Mutating a nanobody against a DtxR family regulator

The target was a DtxR family transcriptional regulator from Tissierellia.

Target sequence: MSKSESQEMYLKTILLLRLGNQTSRSVDVANELGYSKASVSRAVSLLKGEKLIEVVEGGEIVFTNKGKEKALSVLERYKVLVKILKKLGLDDEEADEEACKLEHVIGDELYAKLKEFSEREDG

Starting nanobody, numbered sequentially along the chain: QVQLVESGGGLVRTGGSLRLSCAASGSISRFNFAKWYRQAPGLQREWIATIARRGSPLYASSVEGRFTGSRENEETVYLYLNNLEPEDTAVYYCEVFLKVEVKNYWGQGTQVTVSS

A model of the two together, with the target as the first chain:
Amino acid sequence: MSKSESQEMYLKTILLLRLGNQTSRSVDVANELGYSKASVSRAVSLLKGEKLIEVVEGGEIVFTNKGKEKALSVLERYKVLVKILKKLGLDDEEADEEACKLEHVIGDELYAKLKEFSEREDG
Amino acid sequence: QVQLVESGGGLVRTGGSLRLSCAASGSISRFNFAKWYRQAPGLQREWIATIARRGSPLYASSVEGRFTGSRENEETVYLYLNNLEPEDTAVYYCEVFLKVEVKNYWGQGTQVTVSS
Repeated sequence: MSKSESQEMYLKTILLLRLGNQTSRSVDVANELGYSKASVSRAVSLLKGEKLIEVVEGGEIVFTNKGKEKALSVLERYKVLVKILKKLGLDDEEADEEACKLEHVIGDELYAKLKEFSEREDG
Repeated sequence: QVQLVESGGGLVRTGGSLRLSCAASGSISRFNFAKWYRQAPGLQREWIATIARRGSPLYASSVEGRFTGSRENEETVYLYLNNLEPEDTAVYYCEVFLKVEVKNYWGQGTQVTVSS
């Protein structure tokens, strides 16, 4: 997984925690991903350094405007991919796993076509 | 479609215990975390516990040490209420978050009444 793809995964995870009304501290991210505290701490430091997130009093992670836009973009890809994969017959666990692999690697042109496809009605 | 059903509420004396459950119907086999809230008459809804798939549960200070959250499997979440006091009287709600839908679901609530 490239640096950019890793950052996208962390940003999406932070966003999902917040959408689920959960605290979004480094420990919460580590628990959600099943990663070590050291790996997550390193990733959080990198995201701070790129001004994608901030860490406020109490350890809560919050987005900058740039970070939120990037997180929302990745989440949109995830949602489109899950929808398509479930139409293809994958269950929730399979769709989640495969969407998480794909969301970082598909190009913008392919994504646009996949999004259009996902909006079609099936017979 | 996901539907949540809370159960296990009831009338109990001060010092008593109850076990609340939050069960999903349908496809909630992979919820990421569940949260418990309570709402007493005339008050705002209060967060009391969060039970994630991984890691230790989190509790509000008002219930820490008395309440214990746990998961039986990916479909059922419990909240054990111990050493209940009249101030614990409330409707207890669960909320779950489904990652694959990016959506929160709420149950209808279960009444807990603690008498002296």

All complexes were modelled, and all binding outcomes were predicted rather than measured.

Round 1 applied S27->T + G55->D + K99->S + V102->L to the binder. K99 had formed a salt bridge with target D96 and lain against L16 and Y78, while V102 met target L16, L75 and K79. S27 and G55 had little or no contact. There was reason to expect much weaker binding, so the starting design remained the baseline. No reliable complex emerged, but serine could plausibly replace neither the charge nor the long stem of lysine.

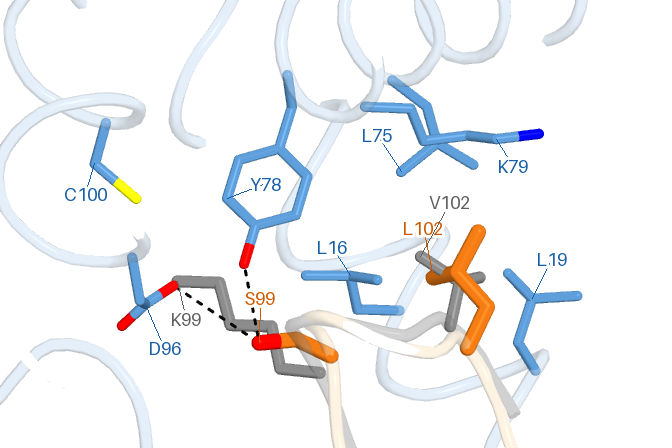
K99->S + V102->L near target L16, Y78, K79 and D96, with old side chains gray, new ones orange and target residues blue. Only one of the repeated predictions is pictured each time, with dashes for its possible hydrogen bonds; the discussion ignores those that don't recur across predictions.

Round 2 tried R30->K + V100->Y, where R30 had touched target E93 and V100 had touched target D92 and D96. With these in place, predicted binding fell sharply. The binder could not be placed with confidence; tyrosine may have been too bulky for the valine site.

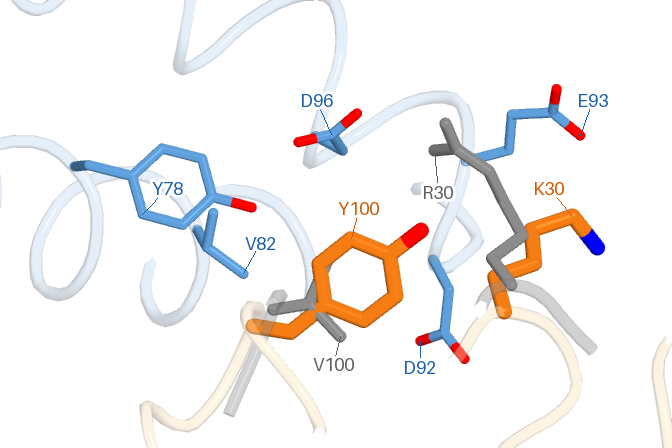
V100->Y + R30->K beside target V82, D92, E93 and D96.

Round 3 combined R54->N + L58->I + E95->D + V102->H. R54 had hydrogen-bonded to the backbone of target E32, and E95 to target N21. L58 was peripheral, and V102 sat against target L16 and L75. In this variant, the binder's predicted hold was much weaker. Its position was uncertain, but shortening two hydrogen-bonding residues and putting a polar ring among leucines were both possible costs.

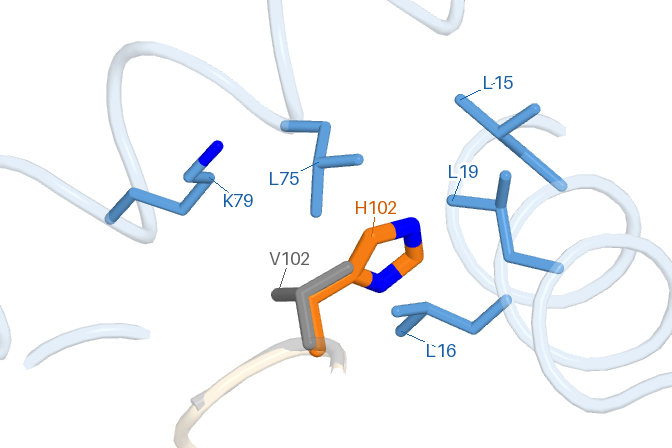
V102->H, overlaid on the baseline pose, near target L16, L19, L75 and K79.

Round 4 introduced N32->Y + V100->S, replacing a hydrogen-bond partner of target E32 and the valine beside target D92 and D96. With these mutations, the modelled binder appeared to bind less tightly. Y32 kept the bond and added contact with target L16, but S100 only grazed target Y78 and V82, and neighbouring K99 and V102 lost some packing. Loosening this loop, CDR3, probably outweighed any gain from the ring.

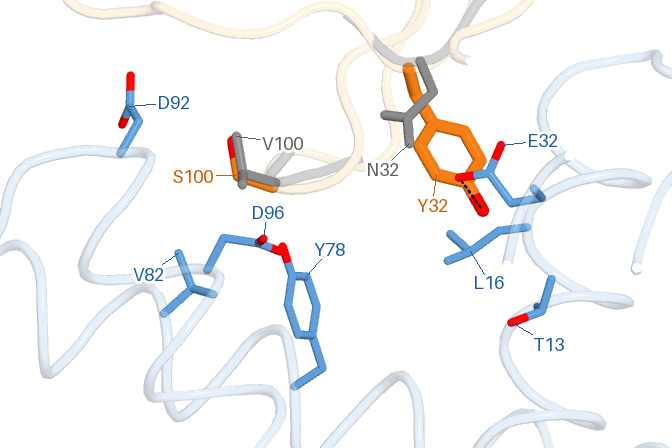
V100->S + N32->Y with target L16, E32, D92 and D96.

Round 5 made K35->Y + N104->R. The old residues had hydrogen-bonded to the target backbone at N21 and L19, respectively. There was reason to expect that the pair weakened binding. The tyrosine bonded to the backbone of target G20 instead, and the arginine kept the L19 bond. Binder E95 lost its bond to target N21, but the contacts offered no clear explanation.

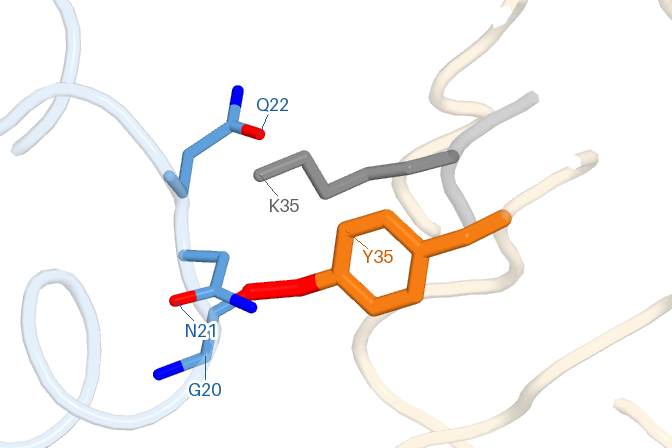
K35->Y beside target G20, N21 and Q22.

Round 6 tried V100->T + N104->H, changing the valine against target D92 and D96 and the asparagine bonded to target L19. With both in place, predicted binding rose, and this became the baseline. T100 hydrogen-bonded to target D92 while resting against V82 and D96. H104 kept the backbone bond and added contact with target G20. Threonine likely suited its site by offering a hydroxyl in a valine-like shape, although either mutation, or a new salt bridge from binder E101 to target K86, could have contributed.

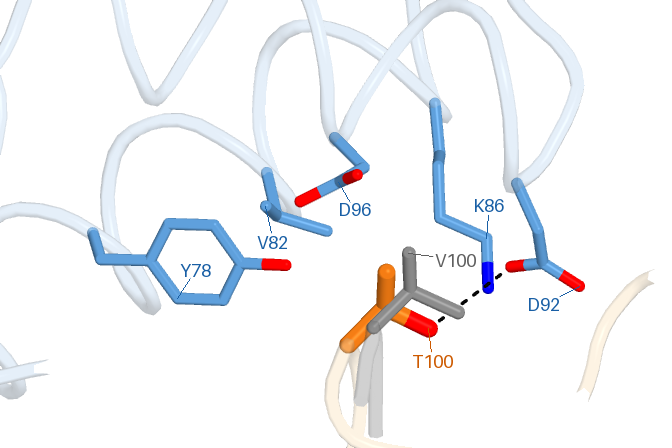
V100->T among target V82, K86, D92 and D96.

Round 7 applied R54->I + G55->N + K99->R + H104->M. R54 had bonded to the backbone of target N31, with G55 nearby. K99 had bridged target E32 and D96, and H104 had engaged target L19 and G20. In this variant, the computed hold was weaker. R99 kept both salt bridges and N55 made new hydrogen bonds, but the binder shifted, with I54 against target G34 and M104 against target Q22. Neither hydrophobic side chain could bond to the target backbone, which may explain the decline.

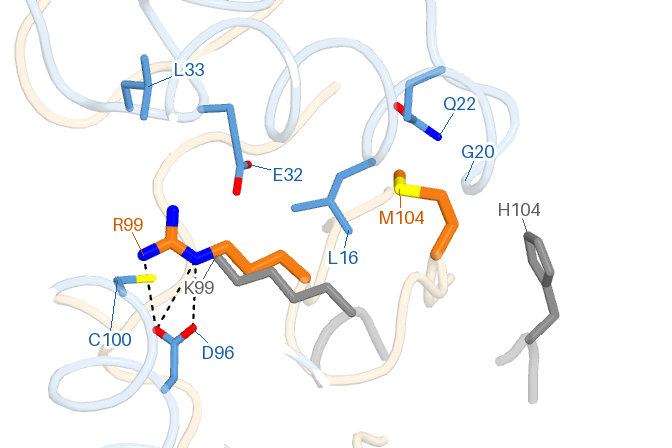
K99->R + H104->M with target L16, G20, Q22, E32 and D96.

Round 8 combined N32->R + T50->S + F97->L + V102->A. N32 had bonded to target E32, and T50 had brushed target Q22. F97 had covered target L16, L19 and G20, while V102 met target L19 and K79. With these changes, the binder was predicted to bind far less tightly. There was no dependable pose, but shrinking two hydrophobic residues probably left the target's leucines poorly covered.

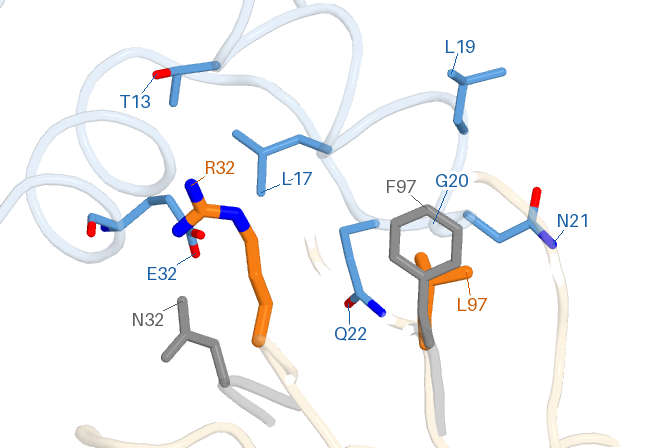
N32->R + F97->L, overlaid on the baseline pose, near target L17, L19, G20 and E32.

Round 9 introduced N32->S + F33->L + R54->L + V102->F. N32 and R54 had bonded to target E32 and N31, F33 had rested on target L17 and Q22, and V102 on target L19 and K79. There was reason to expect much weaker binding. Without a trustworthy complex, lost hydrogen bonds and crowding at position 102 remained conjectures.

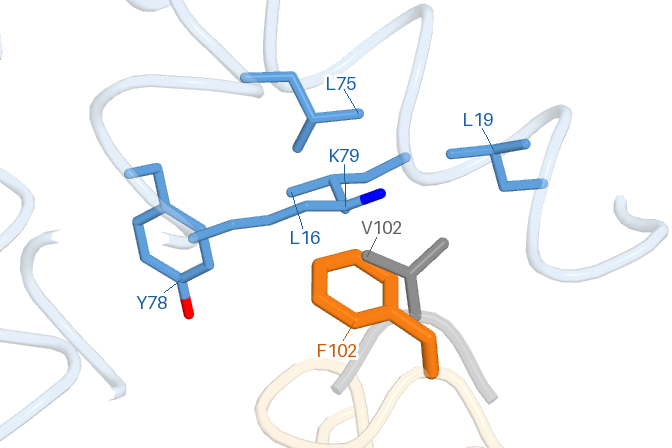
V102->F among target L16, L19, L75, Y78 and K79.

Round 10 made R30->S + N32->F + F33->I + R53->H. R30 had formed a salt bridge with target D92, N32 had bonded to target E32, and F33 had touched target L17 and Q22. R53 had no consistent partner. With these in place, predicted binding rose greatly, and all four were carried into the baseline.

S30 hydrogen-bonded to target D92 through both backbone and side chain. F32 lay against target L16, L17 and E32, I33 fitted against target L17, G20 and Q22, and H53 bonded to target E32. The mutations may have cooperated, with histidine taking over the polar role of N32 while phenylalanine covered the leucines. No one of them could be credited alone.

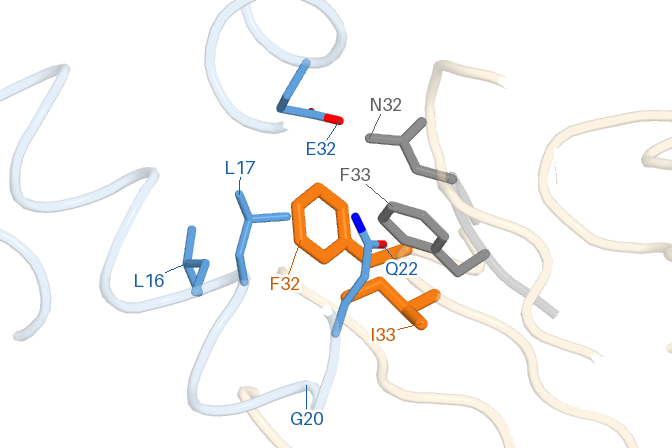
F33->I + N32->F against target L16, L17, G20, Q22 and E32.

Round 11 tried S29->Y + F32->H + F97->L + K99->R. S29 had skimmed target D92, while the other three all touched target L16, and K99 also paired with target D96. In this variant, the predicted hold was much weaker. No convincing arrangement was found. A more polar ring at 32 and a smaller residue at 97 may have broken up the hydrophobic cluster around target L16.

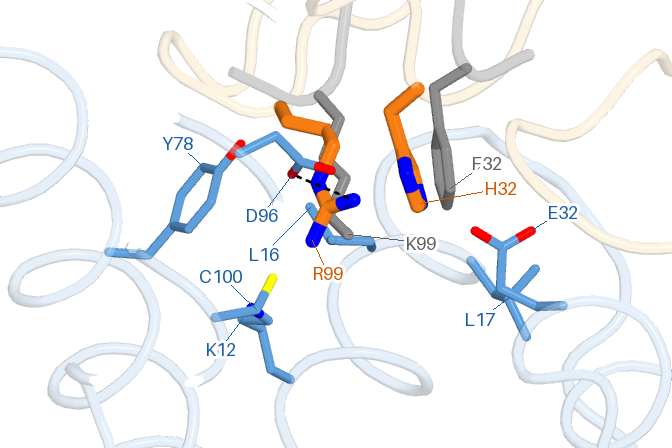
K99->R + F32->H near target L16, L17, E32 and D96.

Round 12 applied G55->D + K99->S. G55 had grazed target N31, and K99 had stretched past target L16 and Y78 to D96. With this pair, the modelled binder appeared to bind far less tightly. As in round 1, which included both mutations, its placement was unresolved. Removing a positive charge and adding a negative one probably suited this acidic surface poorly.

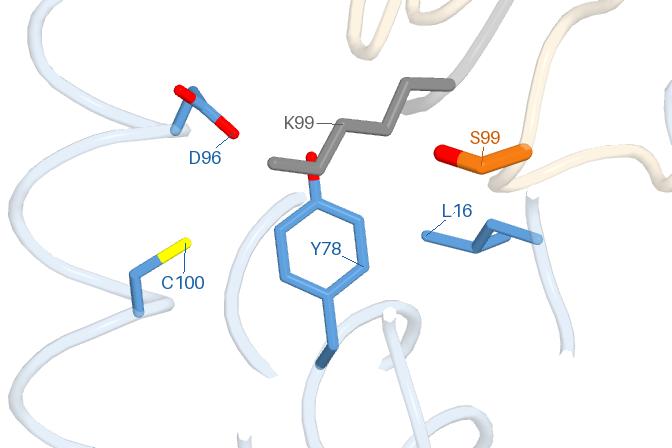
K99->S beside target L16, Y78, D96 and C100.

Round 13 combined G55->L + T100->Y. G55 lay near target N31, while T100 had touched target V82 and bonded to K86 and D92. There was reason to expect that these mutations made binding much weaker. L55 gained contact with target Q22 and D28, but Y100 kept only target V82, and binder S30 and H53 lost hydrogen bonds. Together with round 2, this suggested that tyrosine fitted position 100 badly.

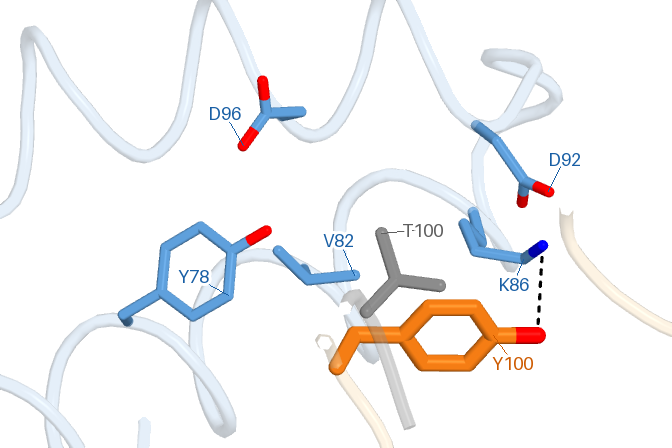
T100->Y among target Y78, V82, K86, D92 and D96.

Round 14 introduced H53->W + H104->M. The histidines had hydrogen-bonded to target E32 and the backbone of target L19, respectively. With the replacements in place, computed binding fell steeply. Both new residues made only glancing contact, and binder S30 lost its bonds to target D92. Greater hydrophobicity apparently could not substitute for well-placed polar groups.

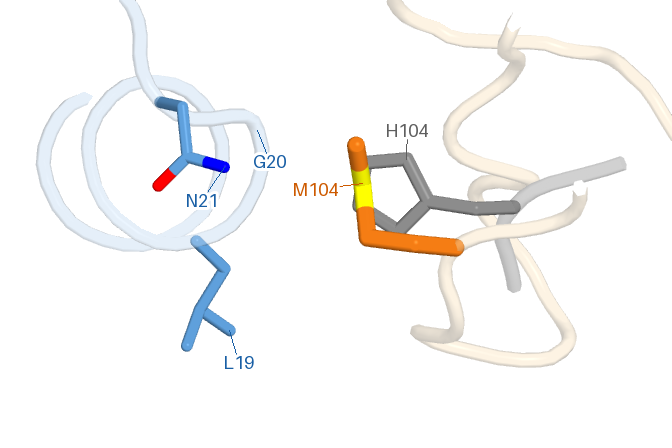
H104->M beside target L19, G20 and N21.

Round 15 made S29->R + S30->N + I33->L + G55->A. S30 had bonded to target D92, I33 had met target L17, G20 and Q22, and the other two were marginal. In this variant, the expected hold was far weaker. R29 stayed marginal and A55 touched target N31, but N30 exchanged its bonds for contact with target D96, and L33 lost target L17. Serine's short reach and isoleucine's branching may both have mattered.

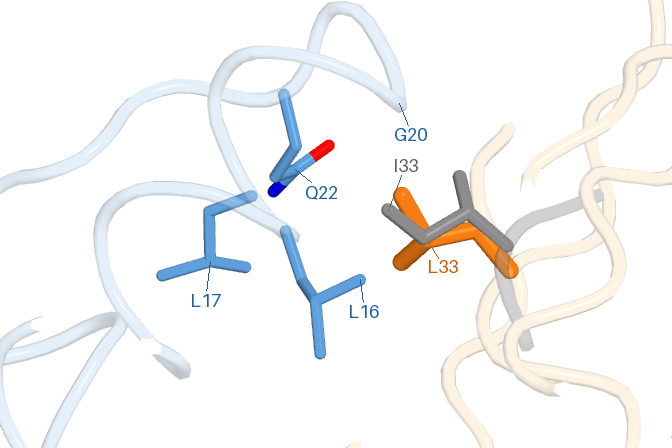
I33->L near target L16, L17, G20 and Q22.

Round 16 tried A52->P + S56->P in CDR2. A52 had only just reached target Q22, and S56 had no steady contact. With the prolines, the binder was predicted to bind more tightly, and both joined the baseline. P52 settled against target Q22, while P56 merely brushed target N31. Proline restricts the backbone, so a stiffer loop may have helped alongside the modest gain in packing.

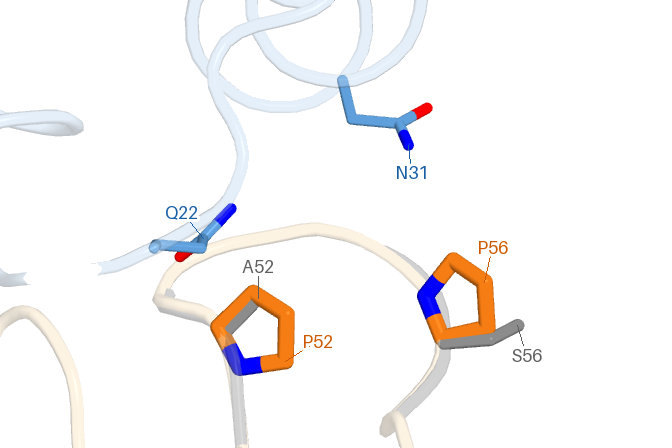
A52->P + S56->P beside target Q22 and N31.

Round 17 applied S29->R + F97->A. S29 had lain at the fringe near target K86 and D92, whereas F97 covered target L16, L19 and G20. There was reason to expect much weaker binding. R29 remained at the fringe, A97 scarcely reached target G20, and binder K35 and K99 lost packing. Removal of the aromatic ring was the likelier cause.

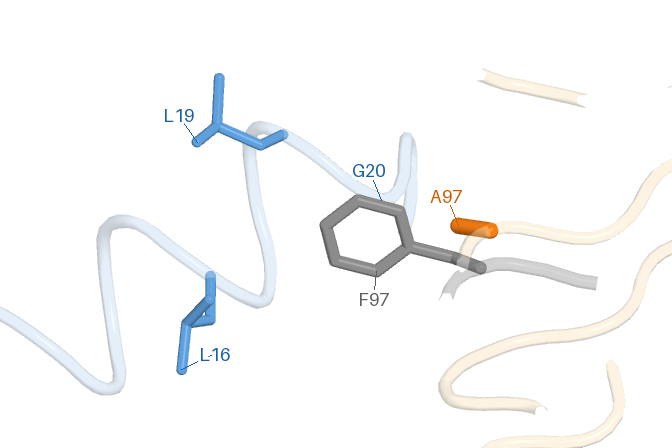
F97->A facing target L16, L19 and G20.

Round 18 combined I28->N + K99->W + T100->N + H104->L. I28 had grazed target D92, while K99, T100 and H104 had made polar links to target D96, D92 and L19, respectively. With these in place, predicted binding fell sharply. The complex was too uncertain to interpret, though tryptophan could not supply the salt bridge, nor leucine the side-chain hydrogen bond.

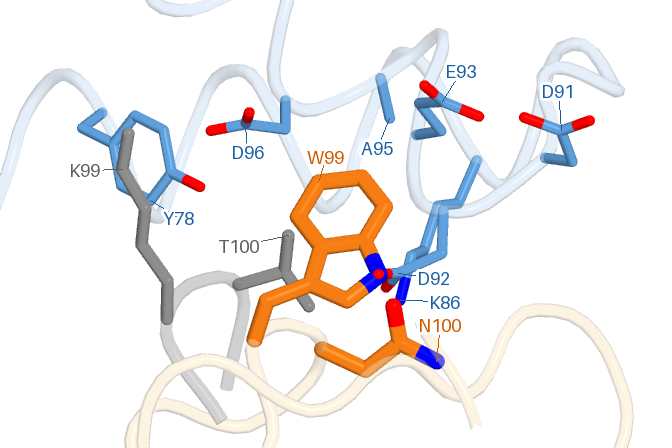
K99->W + T100->N, overlaid on the baseline pose, near target Y78, K86, D92 and D96.

The best design was the baseline from round 16, which had a confidently modelled interface and was predicted to bind far better than the start. It carried R30->S + N32->F + F33->I + A52->P + R53->H + S56->P + V100->T + N104->H.

Final sequence: QVQLVESGGGLVRTGGSLRLSCAASGSISSFFIAKWYRQAPGLQREWIATIPHRGPPLYASSVEGRFTGSRENEETVYLYLNNLEPEDTAVYYCEVFLKTEVKHYWGQGTQVTVSS

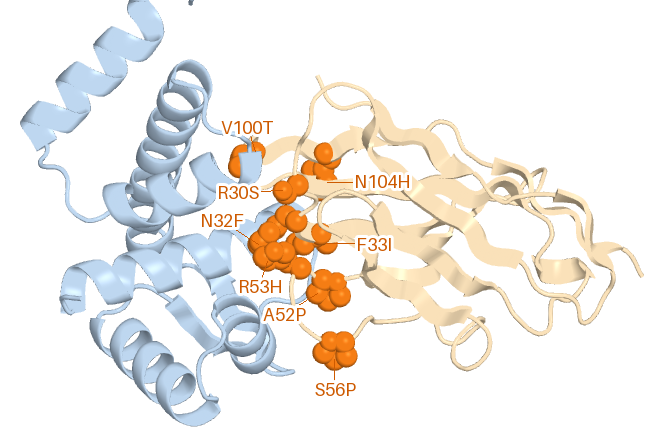
The final complex, with the target pale blue, the binder pale orange and side chains that differ from the start as orange spheres.

Because mutations always came in groups, the preferences at individual positions remained inferences. The predictions favored a hydrophobic centre on the binder: phenylalanines at 32 and 97 over target L16, isoleucine at 33 against target L17, and valine at 102 against target L75 and K79. Around it, they favored partners for the target's acidic residues, with lysine at 99 for target D96, small hydroxyl side chains at 30 and 100 for target D92, and histidine at 53 for target E32. Binder K35, R54 and H104 supplied hydrogen bonds to the target backbone, and the proline pair at 52 and 56 suited CDR2.

The predictions disfavored variants that shrank binder F97, resized V102, removed the charge at 99, put tyrosine at 100, replaced G55, or traded the hydrogen-bonding residues at 53, 54 and 104 for hydrophobic ones.